Q: The target is a DUF2513 domain-containing protein from Agrobacterium.

Target sequence: MRRDMDLIRALLLRFEKLHQTIGTILFELDDKDLQFEDYDPLVVAAHIRLMAEGRLIDAKVTGQGATMLNGITWAGHDFLDSVRDDRIWAKTKEGLHEAGGFTLDLAKALAKGLLKKQLENLTGVSIDI

Starting minibinder: SLKELIKEFKQDAKDFIEVLKQDIKDIKEAKNDPKLAKKLIKKFKKIIKKFPKVLKKQLKVIVKAL

Here is the predicted structure of the unmutated complex.
Amino acid sequence: MRRDMDLIRALLLRFEKLHQTIGTILFELDDKDLQFEDYDPLVVAAHIRLMAEGRLIDAKVTGQGATMLNGITWAGHDFLDSVRDDRIWAKTKEGLHEAGGFTLDLAKALAKGLLKKQLENLTGVSIDI
Amino acid sequence: SLKELIKEFKQDAKDFIEVLKQDIKDIKEAKNDPKLAKKLIKKFKKIIKKFPKVLKKQLKVIVKAL
Repeated sequence: MRRDMDLIRALLLRFEKLHQTIGTILFELDDKDLQFEDYDPLVVAAHIRLMAEGRLIDAKVTGQGATMLNGITWAGHDFLDSVRDDRIWAKTKEGLHEAGGFTLDLAKALAKGLLKKQLENLTGVSIDI
Repeated sequence: SLKELIKEFKQDAKDFIEVLKQDIKDIKEAKNDPKLAKKLIKKFKKIIKKFPKVLKKQLKVIVKAL
């Protein structure tokens, strides 16, 4: 299964909205809160597992696809905030497509670079991020 | 394979126990914040209600593999 960057971003936005208080949320595989148009629930669960392995989220996925979500990590928030703007996200995806692939580290680095340029243009201050 | 399914079930059970322990710790640490403690207890009750369903689904898969 190839990783879908749009789904990863959508999951982070969804988890940010749903996880407002500390503690664990248990989602069954076909939970209404984890339904995304055009995505099989098994594909969603597989992405959640990969996001947990990549330390974007603090979560565990059972063998049958249930998710125990404890929150978004600092790195997960940092990535999400880098790609939250739709224009930044579109440009990041274009850069990844031209490079012939996707990794979370590359996507994060490209998005941070674009965000840094945007902030420097607005403030006139050199920013080290 | 049946071996892999049993290993998976054992890991899931361990993960559930670790989650429950952490949630209980969070509730204990919220003793001086009643609003937070109420929210955490409500979240914990939802997990306790859902947990048997999740576990039964996994057991059914193992039984079918027999």

A: All structures and binding changes here come from computational predictions, not measurements.

Q: What do the binder mutations Asp15Asn, Lys39Ala and Val54His do?

A: They bring a large predicted loss and, like any losing step, are discarded. Originally, Asp15 touches target Lys60, Lys39 meets target Thr21, and Val54 rests on target Leu26 and Ala66. Histidine may suit that nonpolar patch poorly, but the variant has no reliable placement to show it.

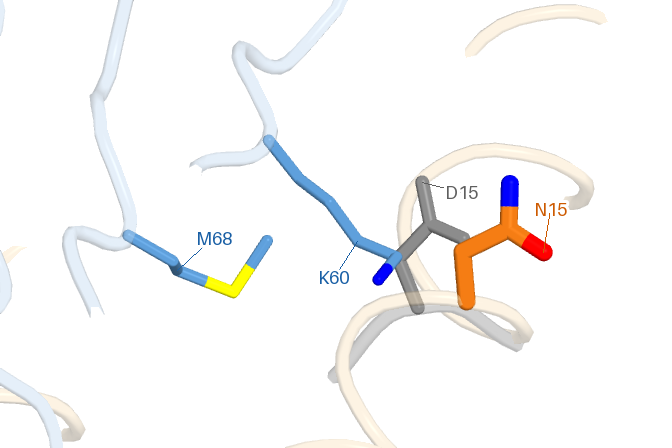
Asp15Asn is overlaid on the earlier pose, with the old side chain gray, the new one orange, and target Lys60 and Met68 blue. Throughout, dashed lines are the polar contacts of just the one model drawn; the text follows the consensus of the predictions, so the two can differ.

Q: What about Asp12His, Ile47Thr and Val61His?

A: This variant ranks far lower than the start. Asp12 hydrogen-bonds to the target's Gly63 backbone, while Ile47 and Val61 lie against target Thr24 and Gln64, respectively. The replacements may disturb both bonding and packing, though their contacts are uncertain.

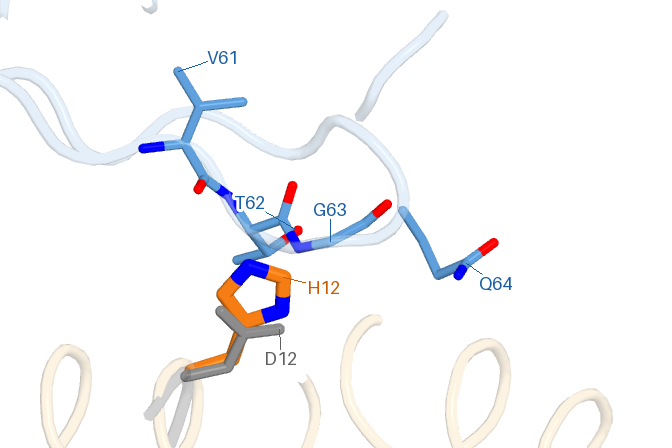
Asp12His is overlaid on the earlier pose beside target Thr62, Gly63 and Gln64.

Q: How do Glu8Asp, Lys53Arg and Gln58Asp fare?

A: The predicted effect is positive, making this the best design so far. Asp8 settles against target Gly63 and Arg53 forms a salt bridge with target Glu28, partners their predecessors only graze. Asp58 largely withdraws from target Gln64, while binder Ile47 gains target Leu26. The new charge pair plausibly helps, but no mutation is tested alone.

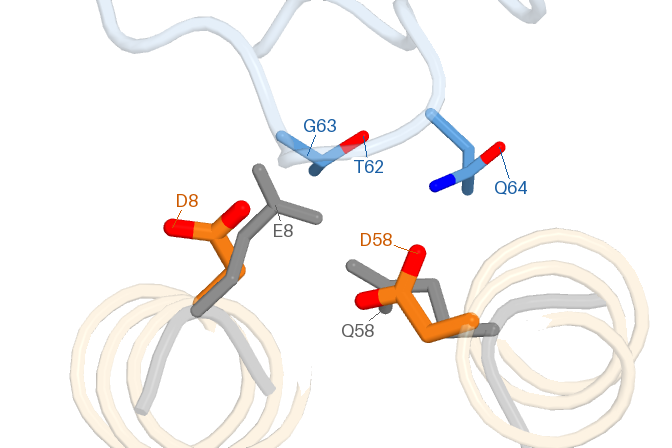
Gln58Asp and Glu8Asp appear with target Thr62, Gly63 and Gln64.

Q: On that design, what do Leu5Ile, Asp12Ala and Ile47Met do?

A: They are expected to reduce affinity. Ala12 still touches target Thr62 but loses the hydrogen bond to Gly63, a possible cause. Ile5 gives up a faint contact with target Gln64, and Met47 keeps isoleucine's partners. New contacts elsewhere, including a salt bridge from binder Lys57 to target Asp30, apparently do not compensate.

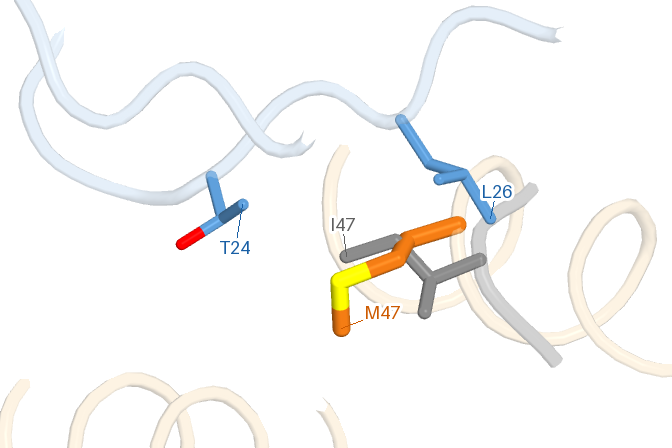
Ile47Met is shown with target Thr24 and Leu26.

Q: And Asp12Tyr, Lys43His, Lys50Phe and Val61Ser?

A: The predicted effect is strongly negative, and the binding arrangement is unresolved. Beforehand, Asp12, Lys43 and Lys50 all hydrogen-bond to the target's backbone, and Val61 meets its Gln64. Phenylalanine also cannot replace Lys50's salt bridge with target Asp31, so lost polar contacts may contribute.

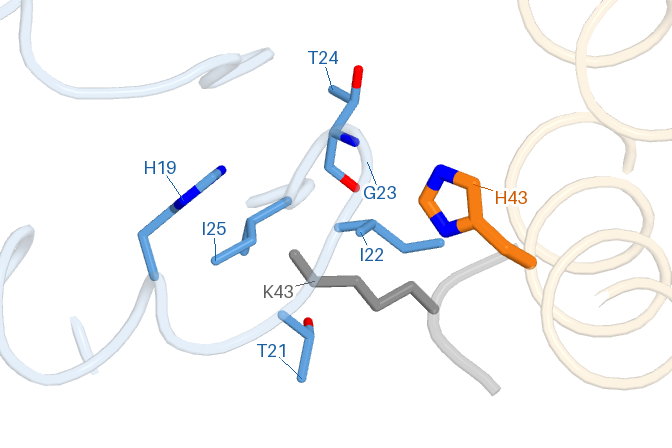
Lys43His appears beside target Thr21, Ile22 and Ile25.

Q: What follows from Glu18Arg, Lys57Asn and Asp58Asn?

A: The design ranks much lower. Arg18 loses a glancing contact with target Lys60, Asn57 loses similar ones with target Glu28 and Gln64, and Asn58 now lies against that glutamine. These small shifts do not explain so large a drop.

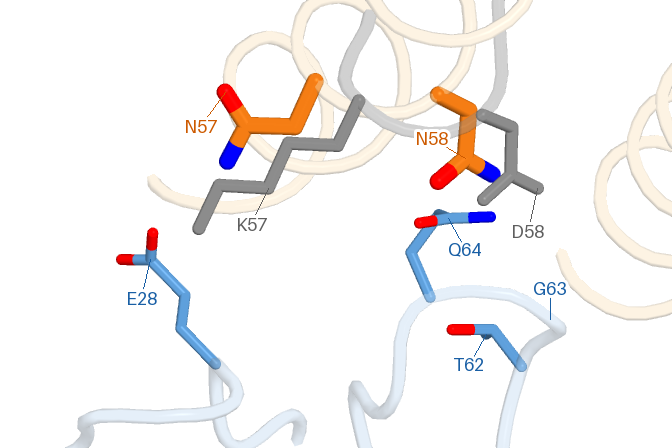
Asp58Asn and Lys57Asn are shown with target Glu28 and Gln64.

Q: What happens with Phe16Arg, Leu36Gly and Lys39Glu?

A: A large predicted loss results, with no dependable pose. In the best design so far, Phe16 brushes target Met68, while Leu36 and Lys39 sit by target Thr21. Arginine may bring charge into nonpolar surroundings, and glycine may loosen the second helix.

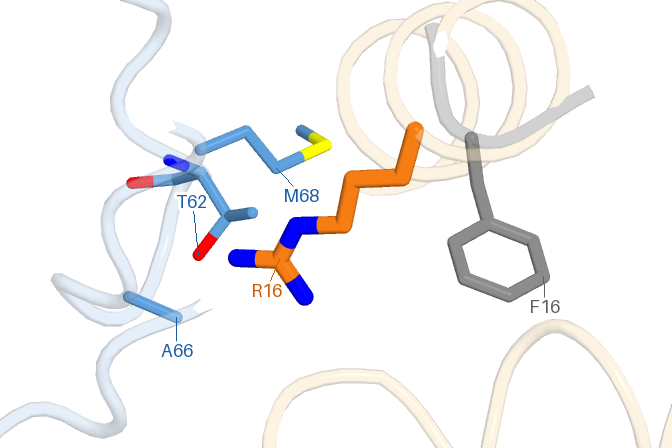
Phe16Arg is overlaid on the earlier pose near target Thr62, Ala66 and Met68.

Q: How about Leu36Phe, Leu40Ile, Lys57Leu and Asp58Asn?

A: This step is expected to reduce affinity sharply. Of the original residues, only Leu40 has a firm target contact, with Ile22. Isoleucine branches nearer the backbone and might fit differently, but without a trustworthy pose the cause is unclear.

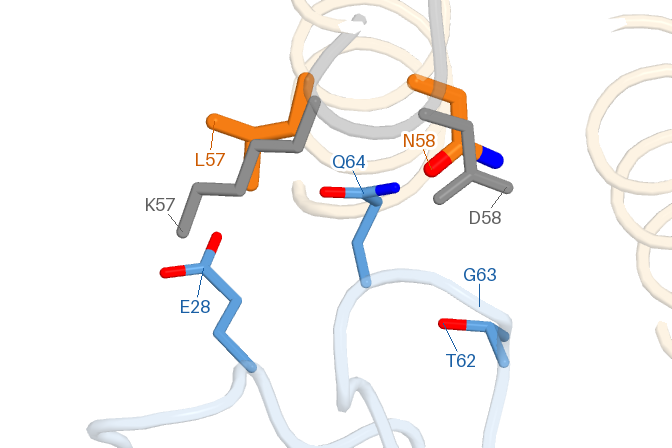
Lys57Leu and Asp58Asn appear with target Glu28 and Gln64.

Q: What do Asp15Glu, Asp23Leu and Asp58Gln give?

A: They give a steep predicted loss and an uncertain placement. Asp15 lies against target Lys60 and Met68, while Asp58 hardly engages. Leucine's side chain cannot reproduce Asp23's hydrogen bond to target Thr24, which may be part of the cost.

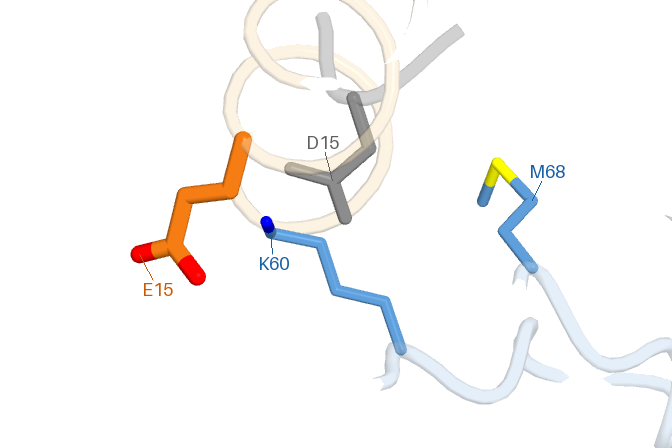
Asp15Glu is overlaid on the earlier pose beside target Lys60 and Met68.

Q: And Asp23Glu, Lys43Gln, Phe44Tyr and Leu59Gln?

A: This variant ranks higher and becomes the best design so far. Lys43 hydrogen-bonds to the target backbone at Thr21 and Ile22; Gln43 bonds at Ile22 and Thr24 and also nestles against Thr24. Its amide can both donate and accept hydrogen bonds, which may suit this loop. Glu23 gives up aspartate's bond to target Thr24, and positions 44 and 59 have no steady target contact before or after. The credit belongs to the set.

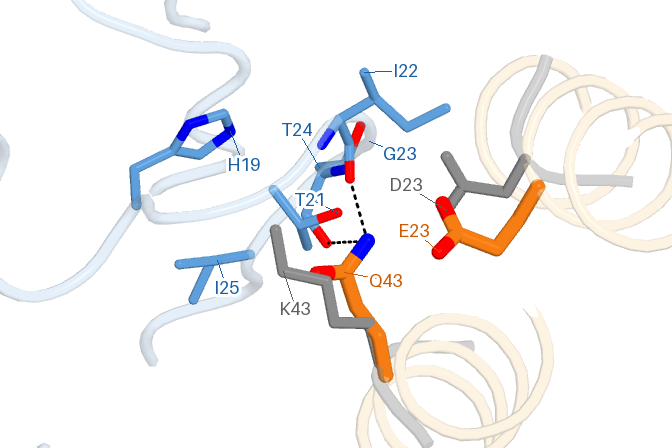
Lys43Gln and Asp23Glu are shown with target Thr21, Ile22, Gly23 and Thr24.

Q: From there, what about Leu5Val, Asp8His, Asp15Asn and Val19Trp?

A: The predicted effect is heavily negative, leaving the new contacts unknown. Asp15 now has a salt bridge with target Lys60 that neutral asparagine cannot keep, and tryptophan may crowd target Thr24 where Val19 fits. Asp8's contact with target Gly63 could suffer too.

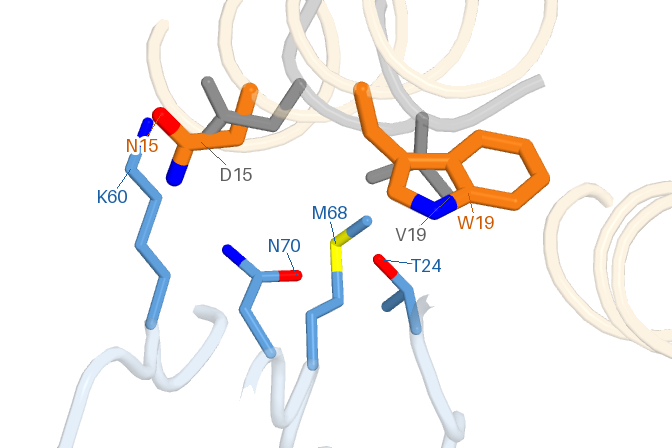
Asp15Asn and Val19Trp appear with target Thr24, Lys60 and Met68.

Q: How do Glu23Leu, Gln43Tyr, Lys50Arg and Asp58Leu compare?

A: They rank far lower, with no convincing pose. Glu23 and Asp58 only skim the target, but Gln43 bonds to its loop and Lys50 engages its Leu26, Glu28 and Asp31. Arginine preserves the charge, yet it and tyrosine may not match that bonding geometry.

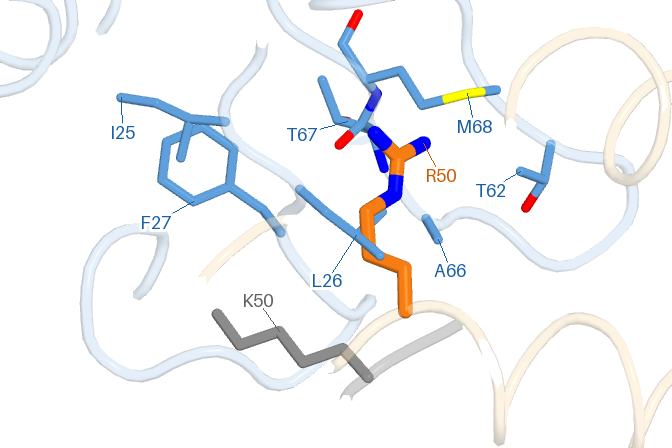
Lys50Arg is overlaid on the earlier pose near target Ile25, Leu26 and Phe27.

Q: What comes of Phe16Leu, Phe51Tyr, Arg53His and Val61Ile?

A: Affinity is expected to fall greatly, and the complex is poorly defined. Leucine may underfill Phe16's place against target Leu26, Thr62 and Met68, while mostly neutral histidine probably forfeits Arg53's salt bridge to target Glu28. The other mutations add bulk near target Leu26 and Gln64.

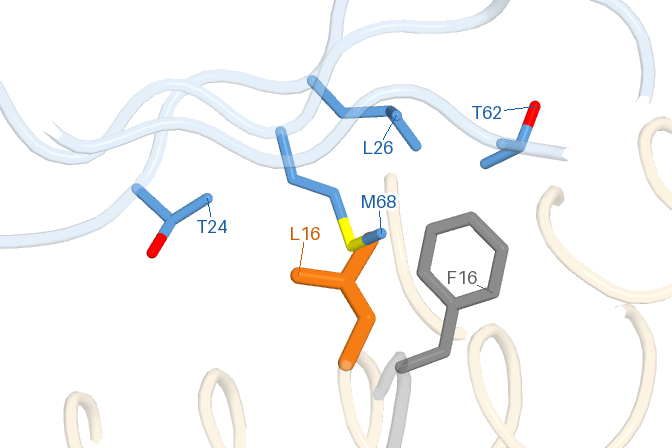
Phe16Leu is overlaid on the earlier pose with target Leu26, Thr62 and Met68.

Q: And Glu23Gln, Gln43Lys, Ile48Leu and Val61Ala?

A: This is a large predicted loss, without a reliable pose. Alanine may reach target Gln64 less well than Val61, and Gln43's loop bonds may change; Glu23 and Ile48 have little or no target contact. Lysine serves at position 43 in earlier designs, so its return is an incomplete explanation.

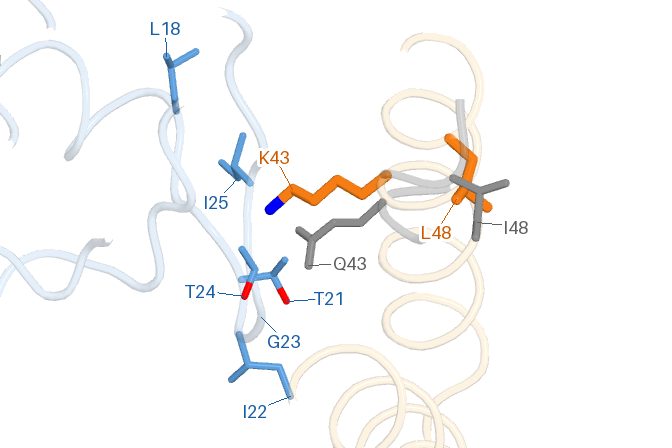
Gln43Lys and Ile48Leu are overlaid on the earlier pose near target Thr21, Ile22 and Thr24.

Q: What about Asp8Glu, Phe16Leu, Gln43Leu and Arg53Ile?

A: The variant ranks much lower and cannot be placed with confidence. Nonpolar side chains cannot supply Gln43's hydrogen bonds or Arg53's salt bridge, a plausible cost. Packing by Asp8 and Phe16 may also weaken.

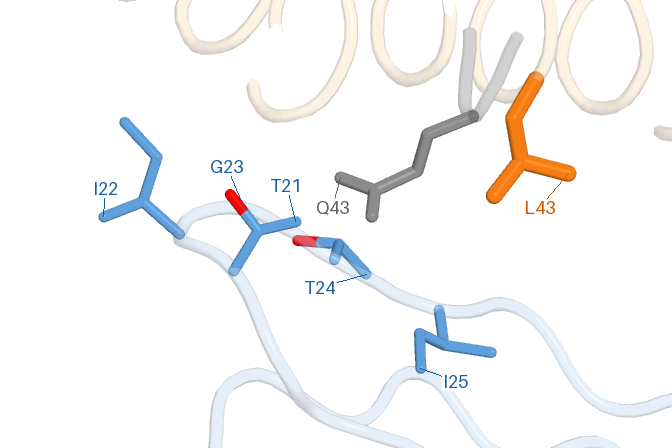
Gln43Leu is overlaid on the earlier pose beside target Ile22, Gly23 and Thr24.

Q: How do Glu23Lys, Asp26Glu and Phe51Trp fare?

A: Their predicted effect is strongly negative. Binder Asp26 rests on target Ile22, Glu23 grazes the same loop, and Phe51 brushes target Leu26. Reversed charge or extra bulk could interfere, but the new arrangement is too uncertain to tell.

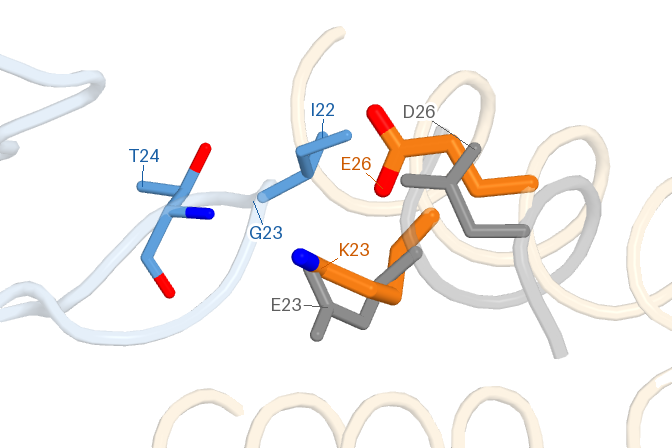
Glu23Lys and Asp26Glu appear with target Ile22, Gly23 and Thr24.

Q: What do Asp8Glu, Phe16His and Ile47Met do?

A: They are expected to reduce affinity greatly, and no clear pose emerges. Glu8, near target Gly63, and Met47, on target Thr24 and Leu26, each allow a defined interface earlier. Suspicion therefore falls on polar histidine in Phe16's largely nonpolar site, though this step does not isolate it.

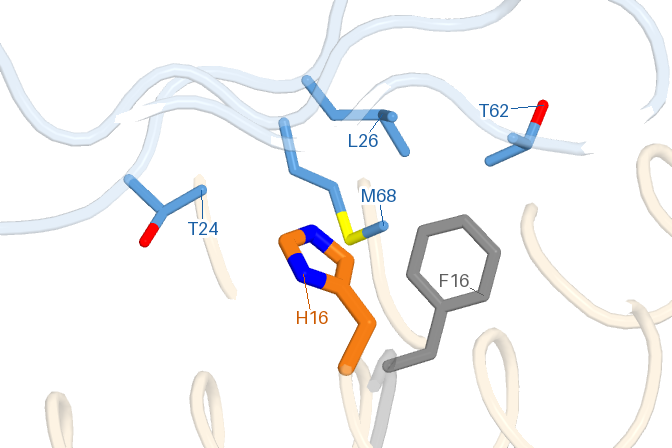
Phe16His is overlaid on the earlier pose with target Leu26, Thr62 and Met68.

Q: Which design ranks highest overall?

A: The one combining Glu8Asp, Lys53Arg and Gln58Asp with Asp23Glu, Lys43Gln, Phe44Tyr and Leu59Gln. It is a predicted gain over the start, with a confidently modelled interface.

Final sequence: SLKELIKDFKQDAKDFIEVLKQEIKDIKEAKNDPKLAKKLIKQYKKIIKKFPRVLKKDQKVIVKAL

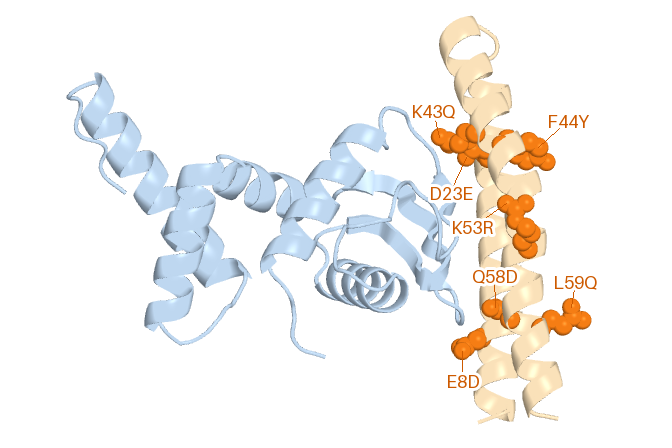
The final complex shows the target in pale blue and the binder in pale orange, with side chains that differ from the start as orange spheres.

Q: What does this target want from a binder?

A: The predictions favor a nonpolar center, with aromatic Phe16 and aliphatic Val19, Ile47 and Val54 covering target Thr24, Leu26, Thr62, Ala66 and Met68. At either end, Leu40 meets target Ile22 and Val61 meets target Gln64.

Around that center, they favor side chains that hydrogen-bond to the target's backbone, namely Asp12, Gln43 and Lys50, and complementary charges: Asp15 for target Lys60, Lys50 for target Asp31, and Arg53 for target Glu28.

They disfavor combinations that strip those polar groups, shrink Phe16, or put polar or oversized residues in the center. Because every step changes several residues, each single-position preference remains an inference.